# Mutating a nanobody against a penicillinase repressor

The target is a penicillinase repressor from Bacteroidota, or possibly one domain of it: MKLSGAEEELMNFLWDLKKAYLKDLLEKYPEPKPALTTISTLLKRMQDKNFVDYESEGKARLYFPLVSKEAYFGKHLQGLIKNFFNDSPAQFASFFATETSLTEAQLQELKSMIDDQLNRKK

The starting nanobody, numbered sequentially along its chain: QWQLVESGGGLVQAGGSLRLSCTASGFTVSSNTMGWYRQTAGNEREWVAFIYTNGDTIYADSVKGRFTISRDNAKNTVYLQMNSLKPEDTAVYYCAAKAPFGTRSSWGQGTPVTVSS

A model of the two together, with the target as the first chain:
């Protein structure tokens, strides 16, 4: 399940706010701002995909995310690895390590993080 | 089959504390957004707290600072620690599981909590 570009833009605002009314989300948009009905339509689609939910407060709805930003971008990265790196995290890691200007300290930090992940799988 | 069983509800004096538990079977709590809702008679269920797969939490304003959601992955269990309870917290509390990239939602049967003055 994936968000459209418009849905991702709105989802980013919601992650920043943590919880928000439609008015709060509208205020995050640059000029020219979309109509409130456009935002509510996007939220409905995102709710149907299990990305957001809301609590009713009288006639207003307070929206909040059901998926963390980190979980969403982790899944997005997995799709990128599948489509462009032959479904190989090792090929992605090799590309990342060779195409960025990482210091020795940054490389050691990455190694430590990988070691930590391996220990959690035990 | 996804199943959720709540426990820990009961009667407590205002200002007191309770810890609710929700044990999952058929799936792992760490792979899903887990949370608590509550419902008073004649009203829709209202959201209380969620814990995301990465461990981040979010709370309704009415409970922030008083309630804490947590999970114990070894026991496949989610907790709601409820402190400084008020009569307004009286409700049936439901555990919920939301698949983070699908439409699946699962609910427990609820555990009643009564806060007396």
């Amino acid at each position: 399940m994936k968000l459209s570009g418009a849905e991702e833009e709105l989802m980013n605002f919601l992650w920043d706010l943590k919880k928000a009314y439609l008015k709060d989300l509208l205020e995050k948009y640059p000029e020219p701002k979309p109509a409130l009905t456009t935002i509510s339509t996007l939220l409905k689609r995102m709710q149907d995909k299990n990305f957001v939910d809301y609590e009713s407060e009288g006639k207003a709805r307070l929206y909040f995310p059901l998926v963390s930003k980190e979980a969403y971008f982790g899944k997005h990265l997995q799709g990128l690895i599948k489509n462009f790196f032959n479904d190989s995290p090792a090929q992605f890691a090799s590309f990342f390590a060779t195409e960025t200007s990482l210091t020795e300290a940054q490389l050691q930090e990455l190694k430590s993080m990988i070691d930590d992940q391996l220990n959690r799988k035990k | 089959q996804w199943q959720l069983v709540e426990s820990g509800g009961g009667l407590v004096q205002a200002g007191g504390s309770l810890r609710l538990s929700c044990t999952a079977s058929g799936f792992t709590v760490s792979s899903n957004t887990m949370g608590w809702y509550r419902q008073t008679a004649g009203n829709e269920r209202e959201w209380v707290a969620f814990i995301y797969t990465n461990g981040d939490t979010i709370y309704a304003d009415s409970v922030k600072g008083r309630f804490t959601i947590s999970r114990d992955n070894a026991k496949n269990t989610v907790y709601l620690q409820m402190n400084s309870l008020k009569p307004e917290d009286t409700a049936v509390y439901y555990c919920a599981a939301k698949a983070p990239f699908g439409t699946r939602s699962s609910w427990g049967q609820g555990t009643p909590v009564t806060v007396s003055s």

All structures and changes in binding described here are computed, not measured.

## Trial 1: Asparagine in place of Tyr52, isoleucine in place of Gly102

The binder's Tyr52, in CDR2, lies against target residues Pro65 through Ser68 and hydrogen-bonds to the Pro65 backbone. Gly102, in CDR3, bonds through its backbone to target Asn50. What happens with asparagine at 52 and isoleucine at 102?

Prediction: The pair is disfavored by the calculation. No reliable pose emerges, and the effects of the two mutations cannot be separated.

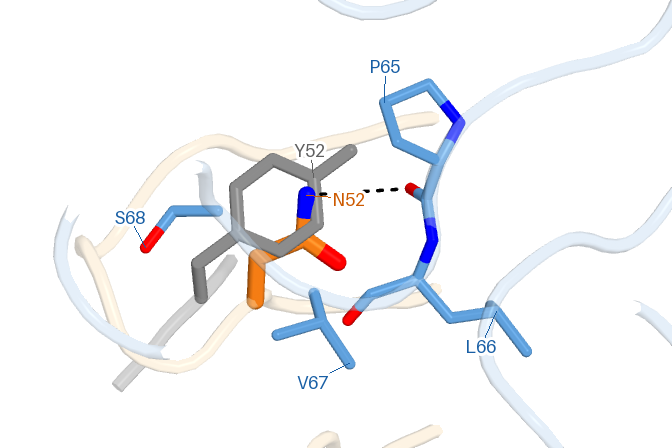
Asparagine (orange) in place of Tyr52 (gray), with target Pro65 through Ser68 (blue). Here and below, any dashes link polar atoms that lie close in one sampled model; the text goes by what most predictions agree on, which may be fewer bonds.

## Trial 2: Tryptophan in place of Tyr52, leucine in place of Thr103

Tyr52 covers the target's Pro65 loop, while CDR3's Thr103 only grazes target Met1, Asp48 and Asn50. How do the larger tryptophan and leucine fare?

Prediction: They are expected to reduce affinity. Added bulk at either site may be responsible, but the modelled complex is too uncertain to tell.

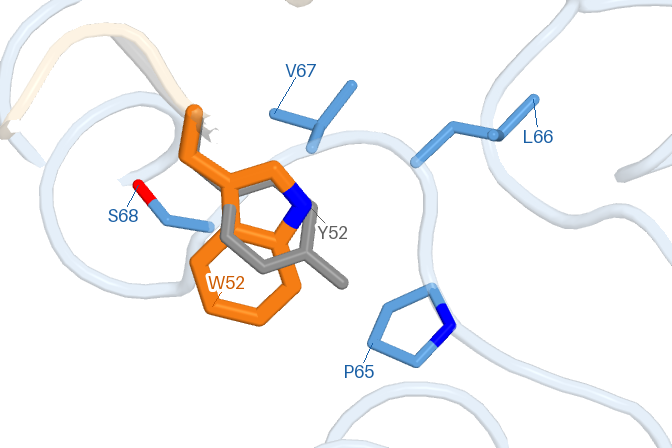
Tryptophan in place of Tyr52, with target Pro65 through Ser68.

## Trial 3: Phenylalanine in place of Thr33

In CDR1, Thr33 hydrogen-bonds to the backbone of target Leu66. What does phenylalanine do here?

Prediction: Predicted binding is reduced, and the binder cannot be placed with confidence. Phenylalanine has no hydroxyl to make that bond, and its ring may crowd the target's main chain.

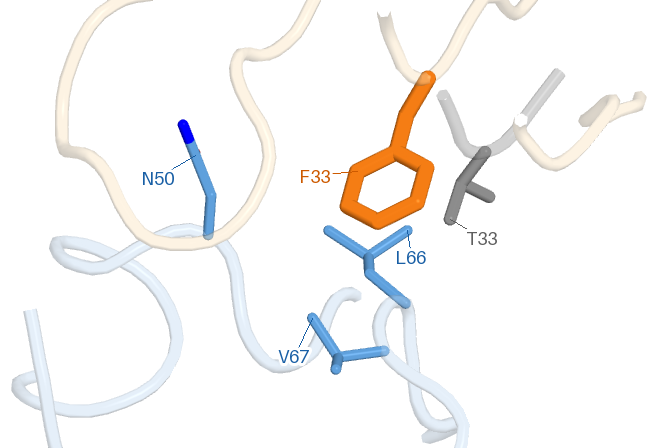
Phenylalanine in place of Thr33, with target Asn50, Leu66 and Val67.

## Trial 4: Asparagine in place of Tyr52

Tyr52 supplies both packing and a hydrogen bond at the target's Pro65 loop. What if asparagine replaces it while Gly102 stays?

Prediction: This mutation alone is disfavored by the calculation. There is no dependable pose, but asparagine is probably too short to reproduce tyrosine's bond or cover the same surface.

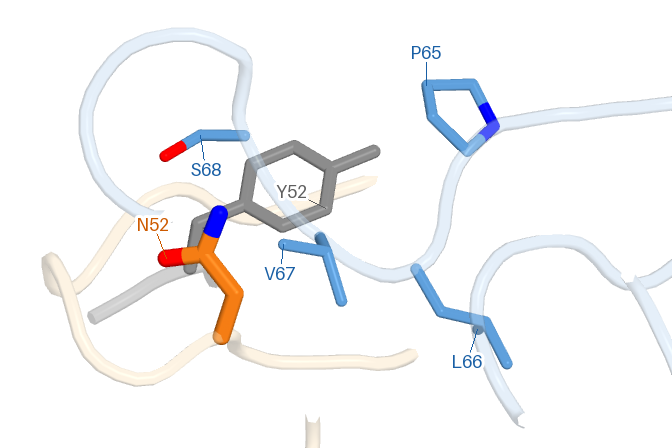
Asparagine in place of Tyr52, with target Pro65 through Ser68.

## Trial 5: Glycine in place of Thr103

The binder's Thr103 only brushes target Met1, Asp48 and Asn50. What follows from removing its side chain?

Prediction: Glycine is expected to reduce affinity. Its contacts are uncertain, and threonine's light touch does little to explain the loss. Glycine may make CDR3 more flexible and so costlier to order on binding.

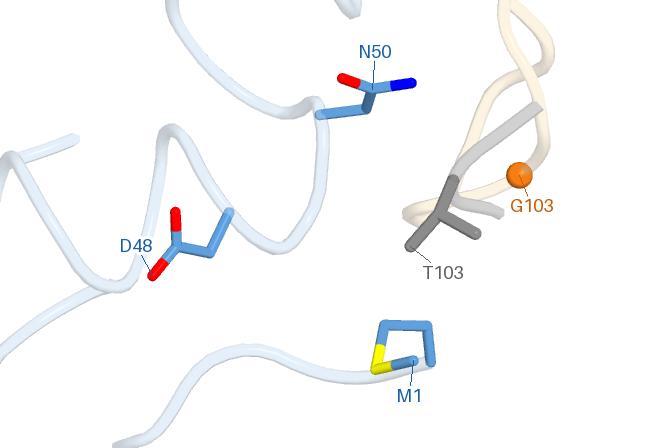
Glycine in place of Thr103, with target Met1, Asp48 and Asn50.

## Trial 6: Glutamine in place of Pro100

Pro100, in CDR3, rests against target Val67. How does a flexible, polar glutamine compare with this rigid ring?

Prediction: Predicted binding is improved, and this variant replaces the starting design as the parent. Gln100 still rests against Val67, so the contacts do not explain the gain. Releasing proline's backbone restraint may let the loop settle more comfortably.

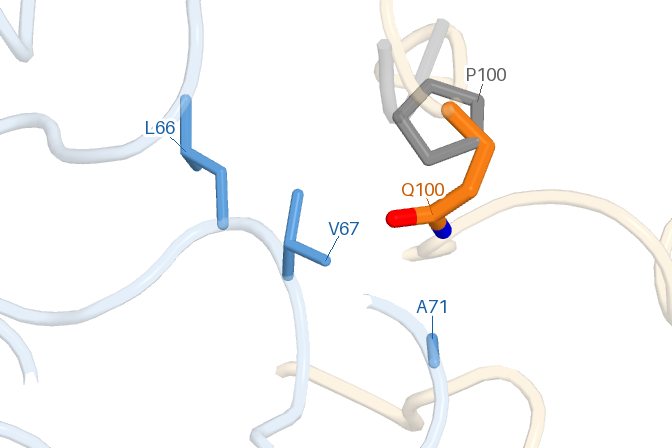
Glutamine in place of Pro100, with target Leu66, Val67 and Ala71.

## Trial 7: Tyrosine in place of Phe101

CDR3's Phe101 nestles among target Phe51, Val67 and the helix residues Ala71, Tyr72 and Lys75. What difference does tyrosine's extra hydroxyl make?

Prediction: It is strongly disfavored by the calculation, with no trustworthy pose. A snug, largely nonpolar pocket may offer the hydroxyl neither room nor a partner to replace the water it gives up.

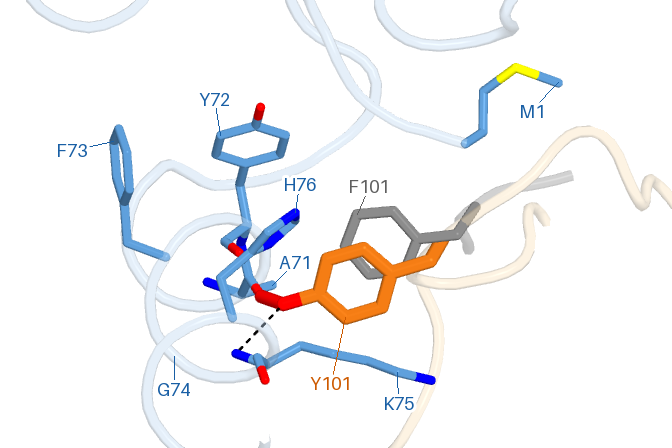
Tyrosine in place of Phe101, with target Met1 and Ala71 through His76.

## Trial 8: Glycine in place of Ile58, serine in place of Arg104

Ile58, in CDR2, leans on target Lys18 and Lys19, and Arg104, in CDR3, just reaches target Asn50. What comes of shortening them to glycine and serine?

Prediction: Predicted binding is greatly reduced, and the binder's placement is unresolved. Losing isoleucine's packing against the lysines is a plausible cause, though the arginine may matter too.

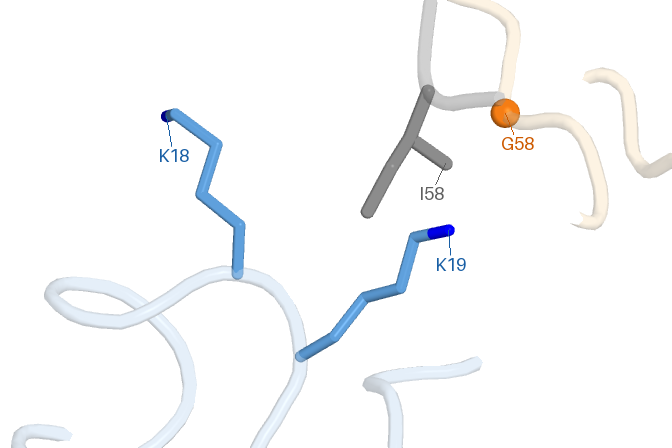
Glycine in place of Ile58, with target Lys18 and Lys19.

## Trial 9: Aspartate in place of Gly102

The binder's Gly102 holds target Asn50 by a backbone hydrogen bond. What happens when it acquires a short, acidic side chain?

Prediction: Aspartate is expected to enhance affinity and joins Gln100 in the parent. The Asn50 bond persists, and Gln100 gains a hydrogen bond to the backbone of target Leu66. The carboxylate has no target partner, so the benefit may come through the shape of the loop.

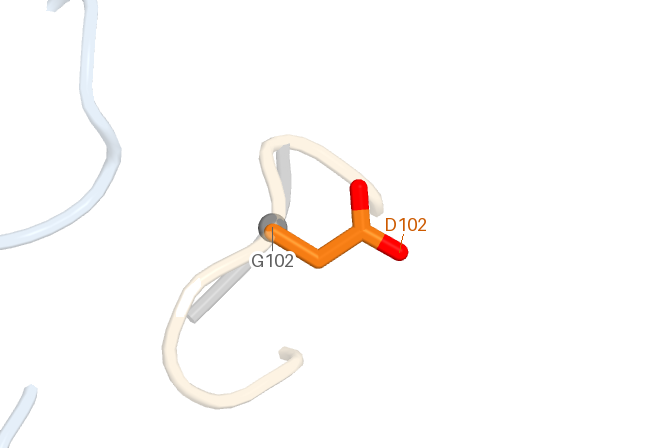
Aspartate in place of Gly102, with no target residue near enough to be drawn.

## Trial 10: Leucine in place of Tyr52

In this parent, Tyr52 bonds to the target's Pro65 backbone and contacts Pro65, Leu66 and Ser68. How does a nonpolar leucine compare?

Prediction: Predicted binding is reduced. Leu52 still meets Leu66 and Ser68 but loses both bond and packing at Pro65. Among other shifts, binder Trp47 lets go of target Lys19 and Glu55. Hydrophobic contact alone seems an incomplete substitute for tyrosine's reach and hydroxyl.

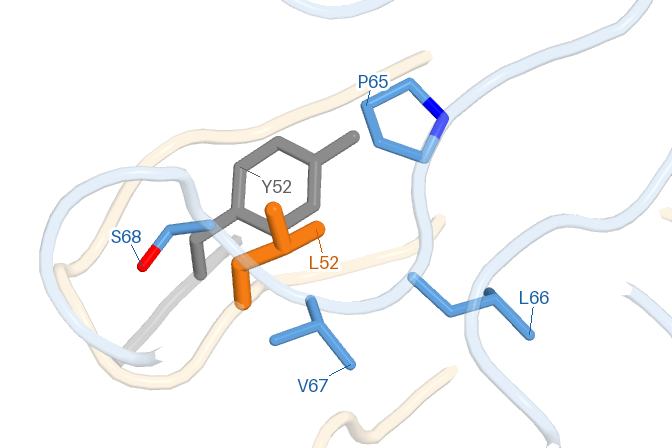
Leucine in place of Tyr52, with target Pro65 through Ser68.

## Trial 11: Tyrosine in place of Phe50, aspartate in place of Ser105

CDR2's Phe50 sits on target Phe64 and Leu66, while CDR3's Ser105 skims target Asn50. What do tyrosine at 50 and aspartate at 105 bring?

Prediction: The pair is expected to reduce affinity sharply. Yet hydrogen bonds appear, from binder Tyr50 and Tyr37 to target Asp53 and from Asp105 to Asn50, while Tyr52 loses touch with target Ser68. Stripping water from polar groups may cost more than the bonds return, but neither mutation can be singled out.

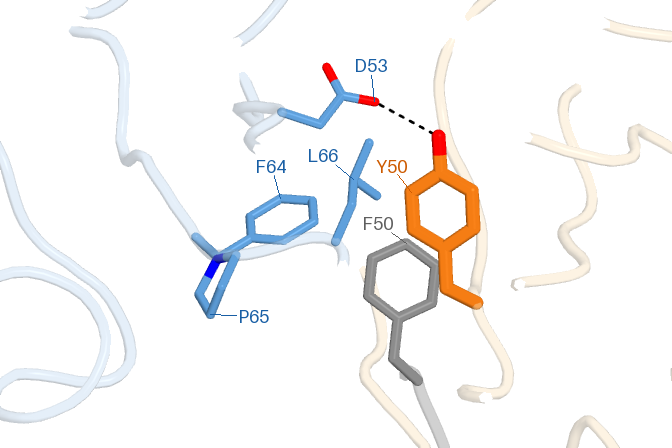
Tyrosine in place of Phe50, with target Asp53, Phe64, Pro65 and Leu66.

## Trial 12: Serine in place of Ala99

Ala99, in CDR3, uses its backbone to hydrogen-bond to target Asn50. What is the effect of serine, just one oxygen larger?

Prediction: Serine is heavily disfavored by the calculation. The backbone bond survives, but contacts shift elsewhere: binder Asn54 loses target Glu70 and Ile58 loses target Lys18, for example, while Tyr52 gains target Val67. This suggests a subtly reseated binder, without clearly explaining so large a loss.

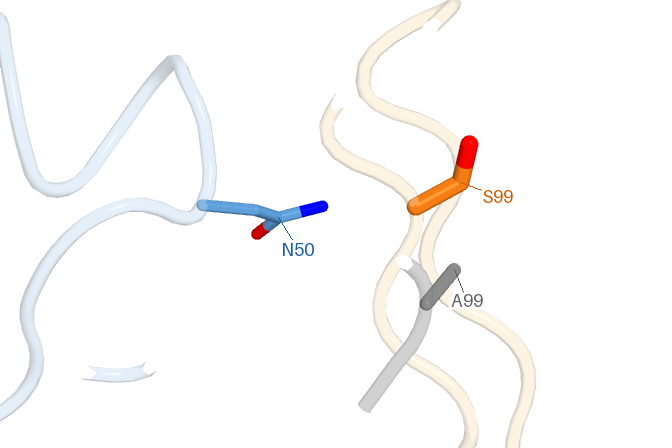
Serine in place of Ala99, with target Asn50.

## Trial 13: Glycine in place of Thr103

With Gln100 and Asp102 in the parent, Thr103 lightly contacts target Met1, Asp48, Lys49 and Asn50. How does glycine fare in this version of the loop?

Prediction: Predicted binding is greatly reduced. Gly103 gains a backbone hydrogen bond to Asn50, while other shifts include the loss of binder Trp47's bond to target Glu55. Losses in two different parents suggest that the branched threonine helps CDR3 hold its shape.

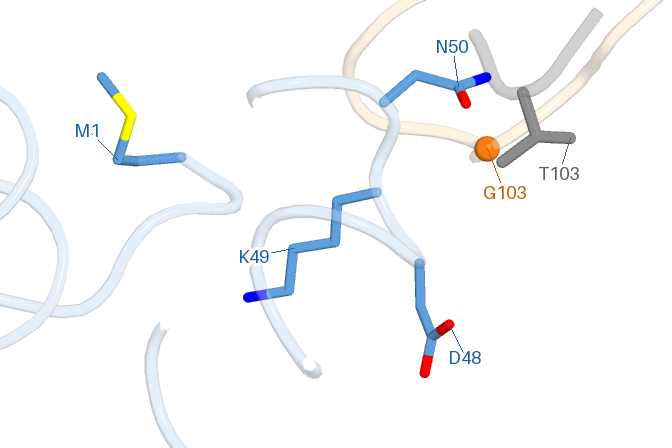
Glycine in place of Thr103, with target Met1, Asp48, Lys49 and Asn50.

## Trial 14: Arginine in place of Tyr52

Tyr52 reaches the target's Pro65 backbone while lying against Leu66 and Ser68. What happens with arginine, a long, charged hydrogen-bond donor?

Prediction: Arginine is expected to reduce affinity substantially, and no convincing pose is found. A flexible cation is probably a poor match for a surface that suits a rigid, neutral ring.

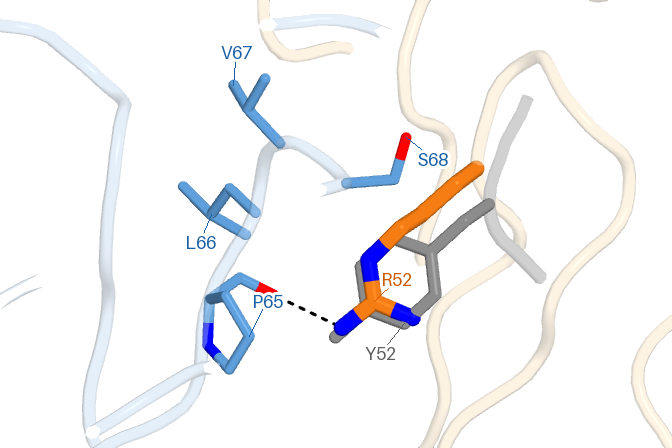
Arginine in place of Tyr52, with target Pro65 through Ser68.

## Trial 15: Aspartate in place of Ser31, asparagine in place of Ser105

Ser31, in CDR1, has no lasting contact with the target, and Ser105 makes only a glancing one with target Asn50. What do aspartate at 31 and asparagine at 105 do?

Prediction: The pair is favored by the calculation, and both mutations enter the parent. Asn105 hydrogen-bonds to Asn50, while Asp31 finds no steady partner. The new bond may help, but it is not tested alone, and Asp105 makes one too in the disfavored pair of trial 11.

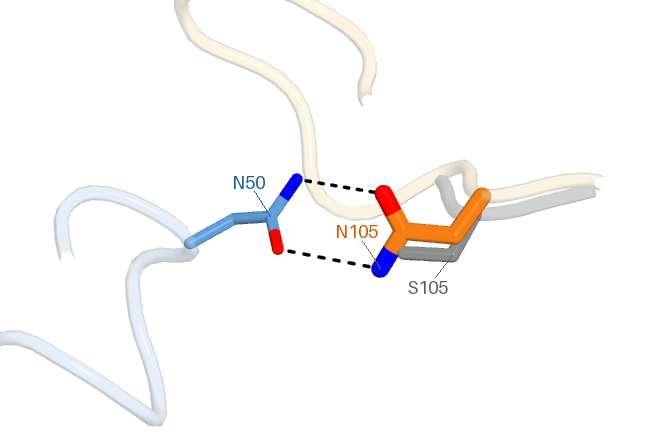
Asparagine in place of Ser105, with target Asn50.

## Trial 16: Threonine in place of Asn54, lysine in place of Ala99

CDR2's Asn54 hydrogen-bonds to Glu70 on a target helix, and the Ala99 backbone bonds to target Asn50. How does the design respond to threonine at 54 and lysine at 99?

Prediction: Predicted binding is sharply reduced, with no reliable geometry to inspect. Threonine may fall short of Glu70, or lysine may disturb a position where even serine is disfavored.

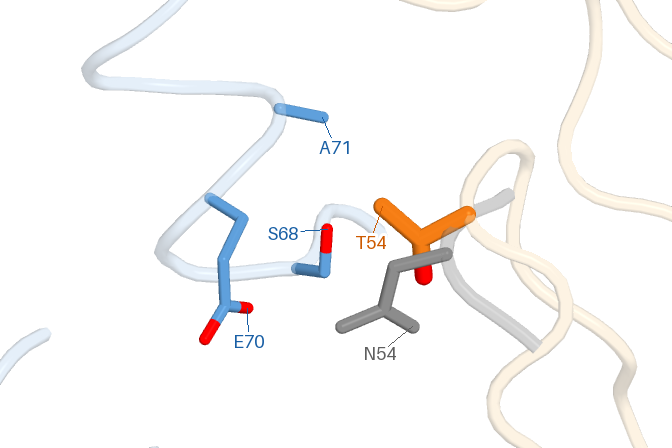
Threonine in place of Asn54, with target Ser68, Glu70 and Ala71.

## Trial 17: Tyrosine in place of Asp102

The parent's Asp102 engages target Asn50 through its backbone alone. What happens if the side chain becomes tyrosine?

Prediction: Tyrosine is strongly disfavored by the calculation, and its contacts cannot be assigned. Since aspartate outperforms both glycine and tyrosine, the loop may benefit from a compact side chain, a negative charge or both.

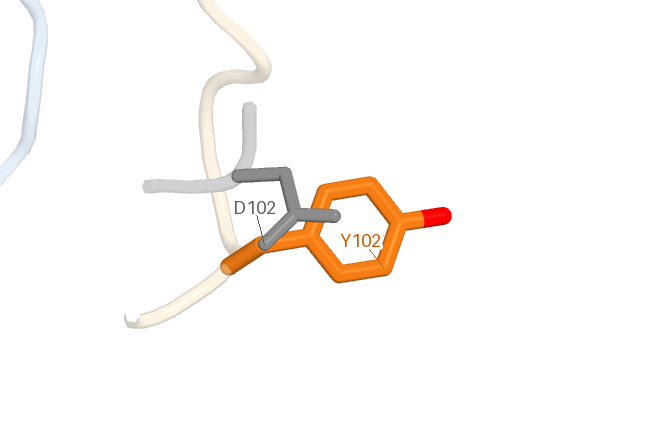
Tyrosine in place of Asp102, with no target residue close enough to show.

## Trial 18: Lysine in place of Thr33, glutamate in place of Phe101

Thr33 bonds to the backbone of target Leu66, and Phe101 occupies the pocket around target Phe51 and Tyr72. What follows from lysine at 33 and glutamate at 101?

Prediction: The pair is expected to reduce affinity greatly, and the complex is poorly defined. Either mutation could be responsible: lysine removes a short bonding group, and glutamate offers charge to a mostly nonpolar pocket.

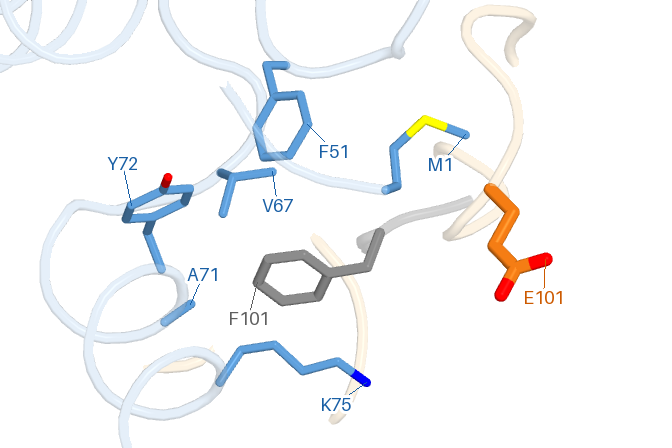
Glutamate in place of Phe101, laid onto the parent's pose, with target Met1, Phe51, Val67, Ala71, Tyr72 and Lys75.

## Trial 19: Glutamate in place of Tyr52

Tyr52 still lies on target Pro65, Leu66 and Ser68, bonding to the Pro65 backbone. How does an acidic side chain do here?

Prediction: Predicted binding is much reduced, and no pose is secure. Charged glutamate cannot donate a hydrogen bond to proline's carbonyl and has no ring to pack, which likely accounts for the loss.

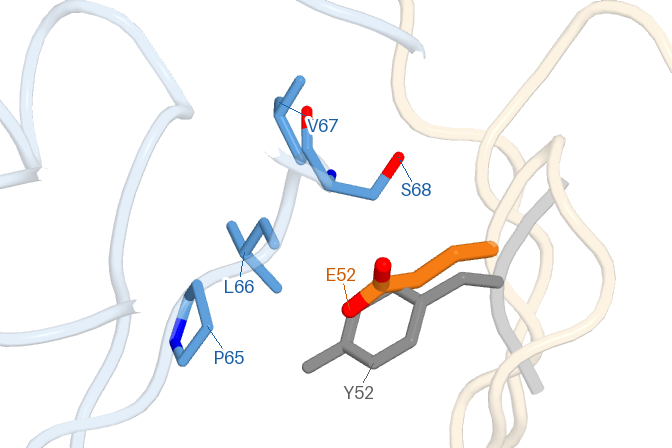
Glutamate in place of Tyr52, with target Pro65 through Ser68.

## What this target wants from a binder

The best design comes from trial 15, and its predicted binding is greatly improved over the start. It carries aspartate in place of Ser31, glutamine in place of Pro100, aspartate in place of Gly102 and asparagine in place of Ser105.

Its sequence: QWQLVESGGGLVQAGGSLRLSCTASGFTVSDNTMGWYRQTAGNEREWVAFIYTNGDTIYADSVKGRFTISRDNAKNTVYLQMNSLKPEDTAVYYCAAKAQFDTRNSWGQGTPVTVSS

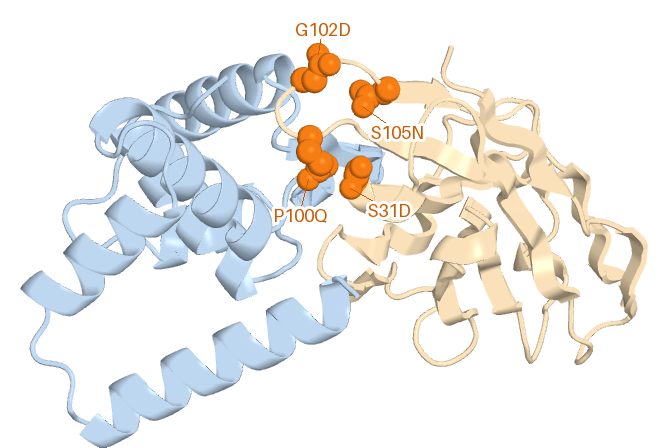
The whole final complex, with the target pale blue, the binder pale orange and the side chains that differ from the start as orange spheres.

The predictions favor keeping the binder's aromatic core. Position 101 prefers phenylalanine for the pocket of target Phe51, Val67, Ala71, Tyr72 and Lys75. Position 52 prefers tyrosine, whose ring and hydroxyl together suit the target's Pro65 loop. Binder Phe50 and Trp47 cover target Phe64, and Ile58 lies against target Lys18 and Lys19, although none of these is tested alone.

Around this core, the predictions favor small polar residues: Thr33 at the backbone of target Leu66 and, less certainly, Asn54 at target Glu70. The modelled salt bridges from binder Asp61 to target Lys19 and from binder Lys98 to target Asp53 remain untested. In CDR3, which runs past target Asn50, the favored arrangement is alanine at 99, glutamine at 100, aspartate at 102 and threonine at 103, with asparagine at 105 supported only together with Asp31.

The predictions argue against an added hydroxyl at 99 or 101, shorter or charged residues at 52, a bulky ring at 33 or 102, and glycine at 103. They also caution against judging a mutation by its new hydrogen bonds, since several variants gain them while losing much predicted affinity.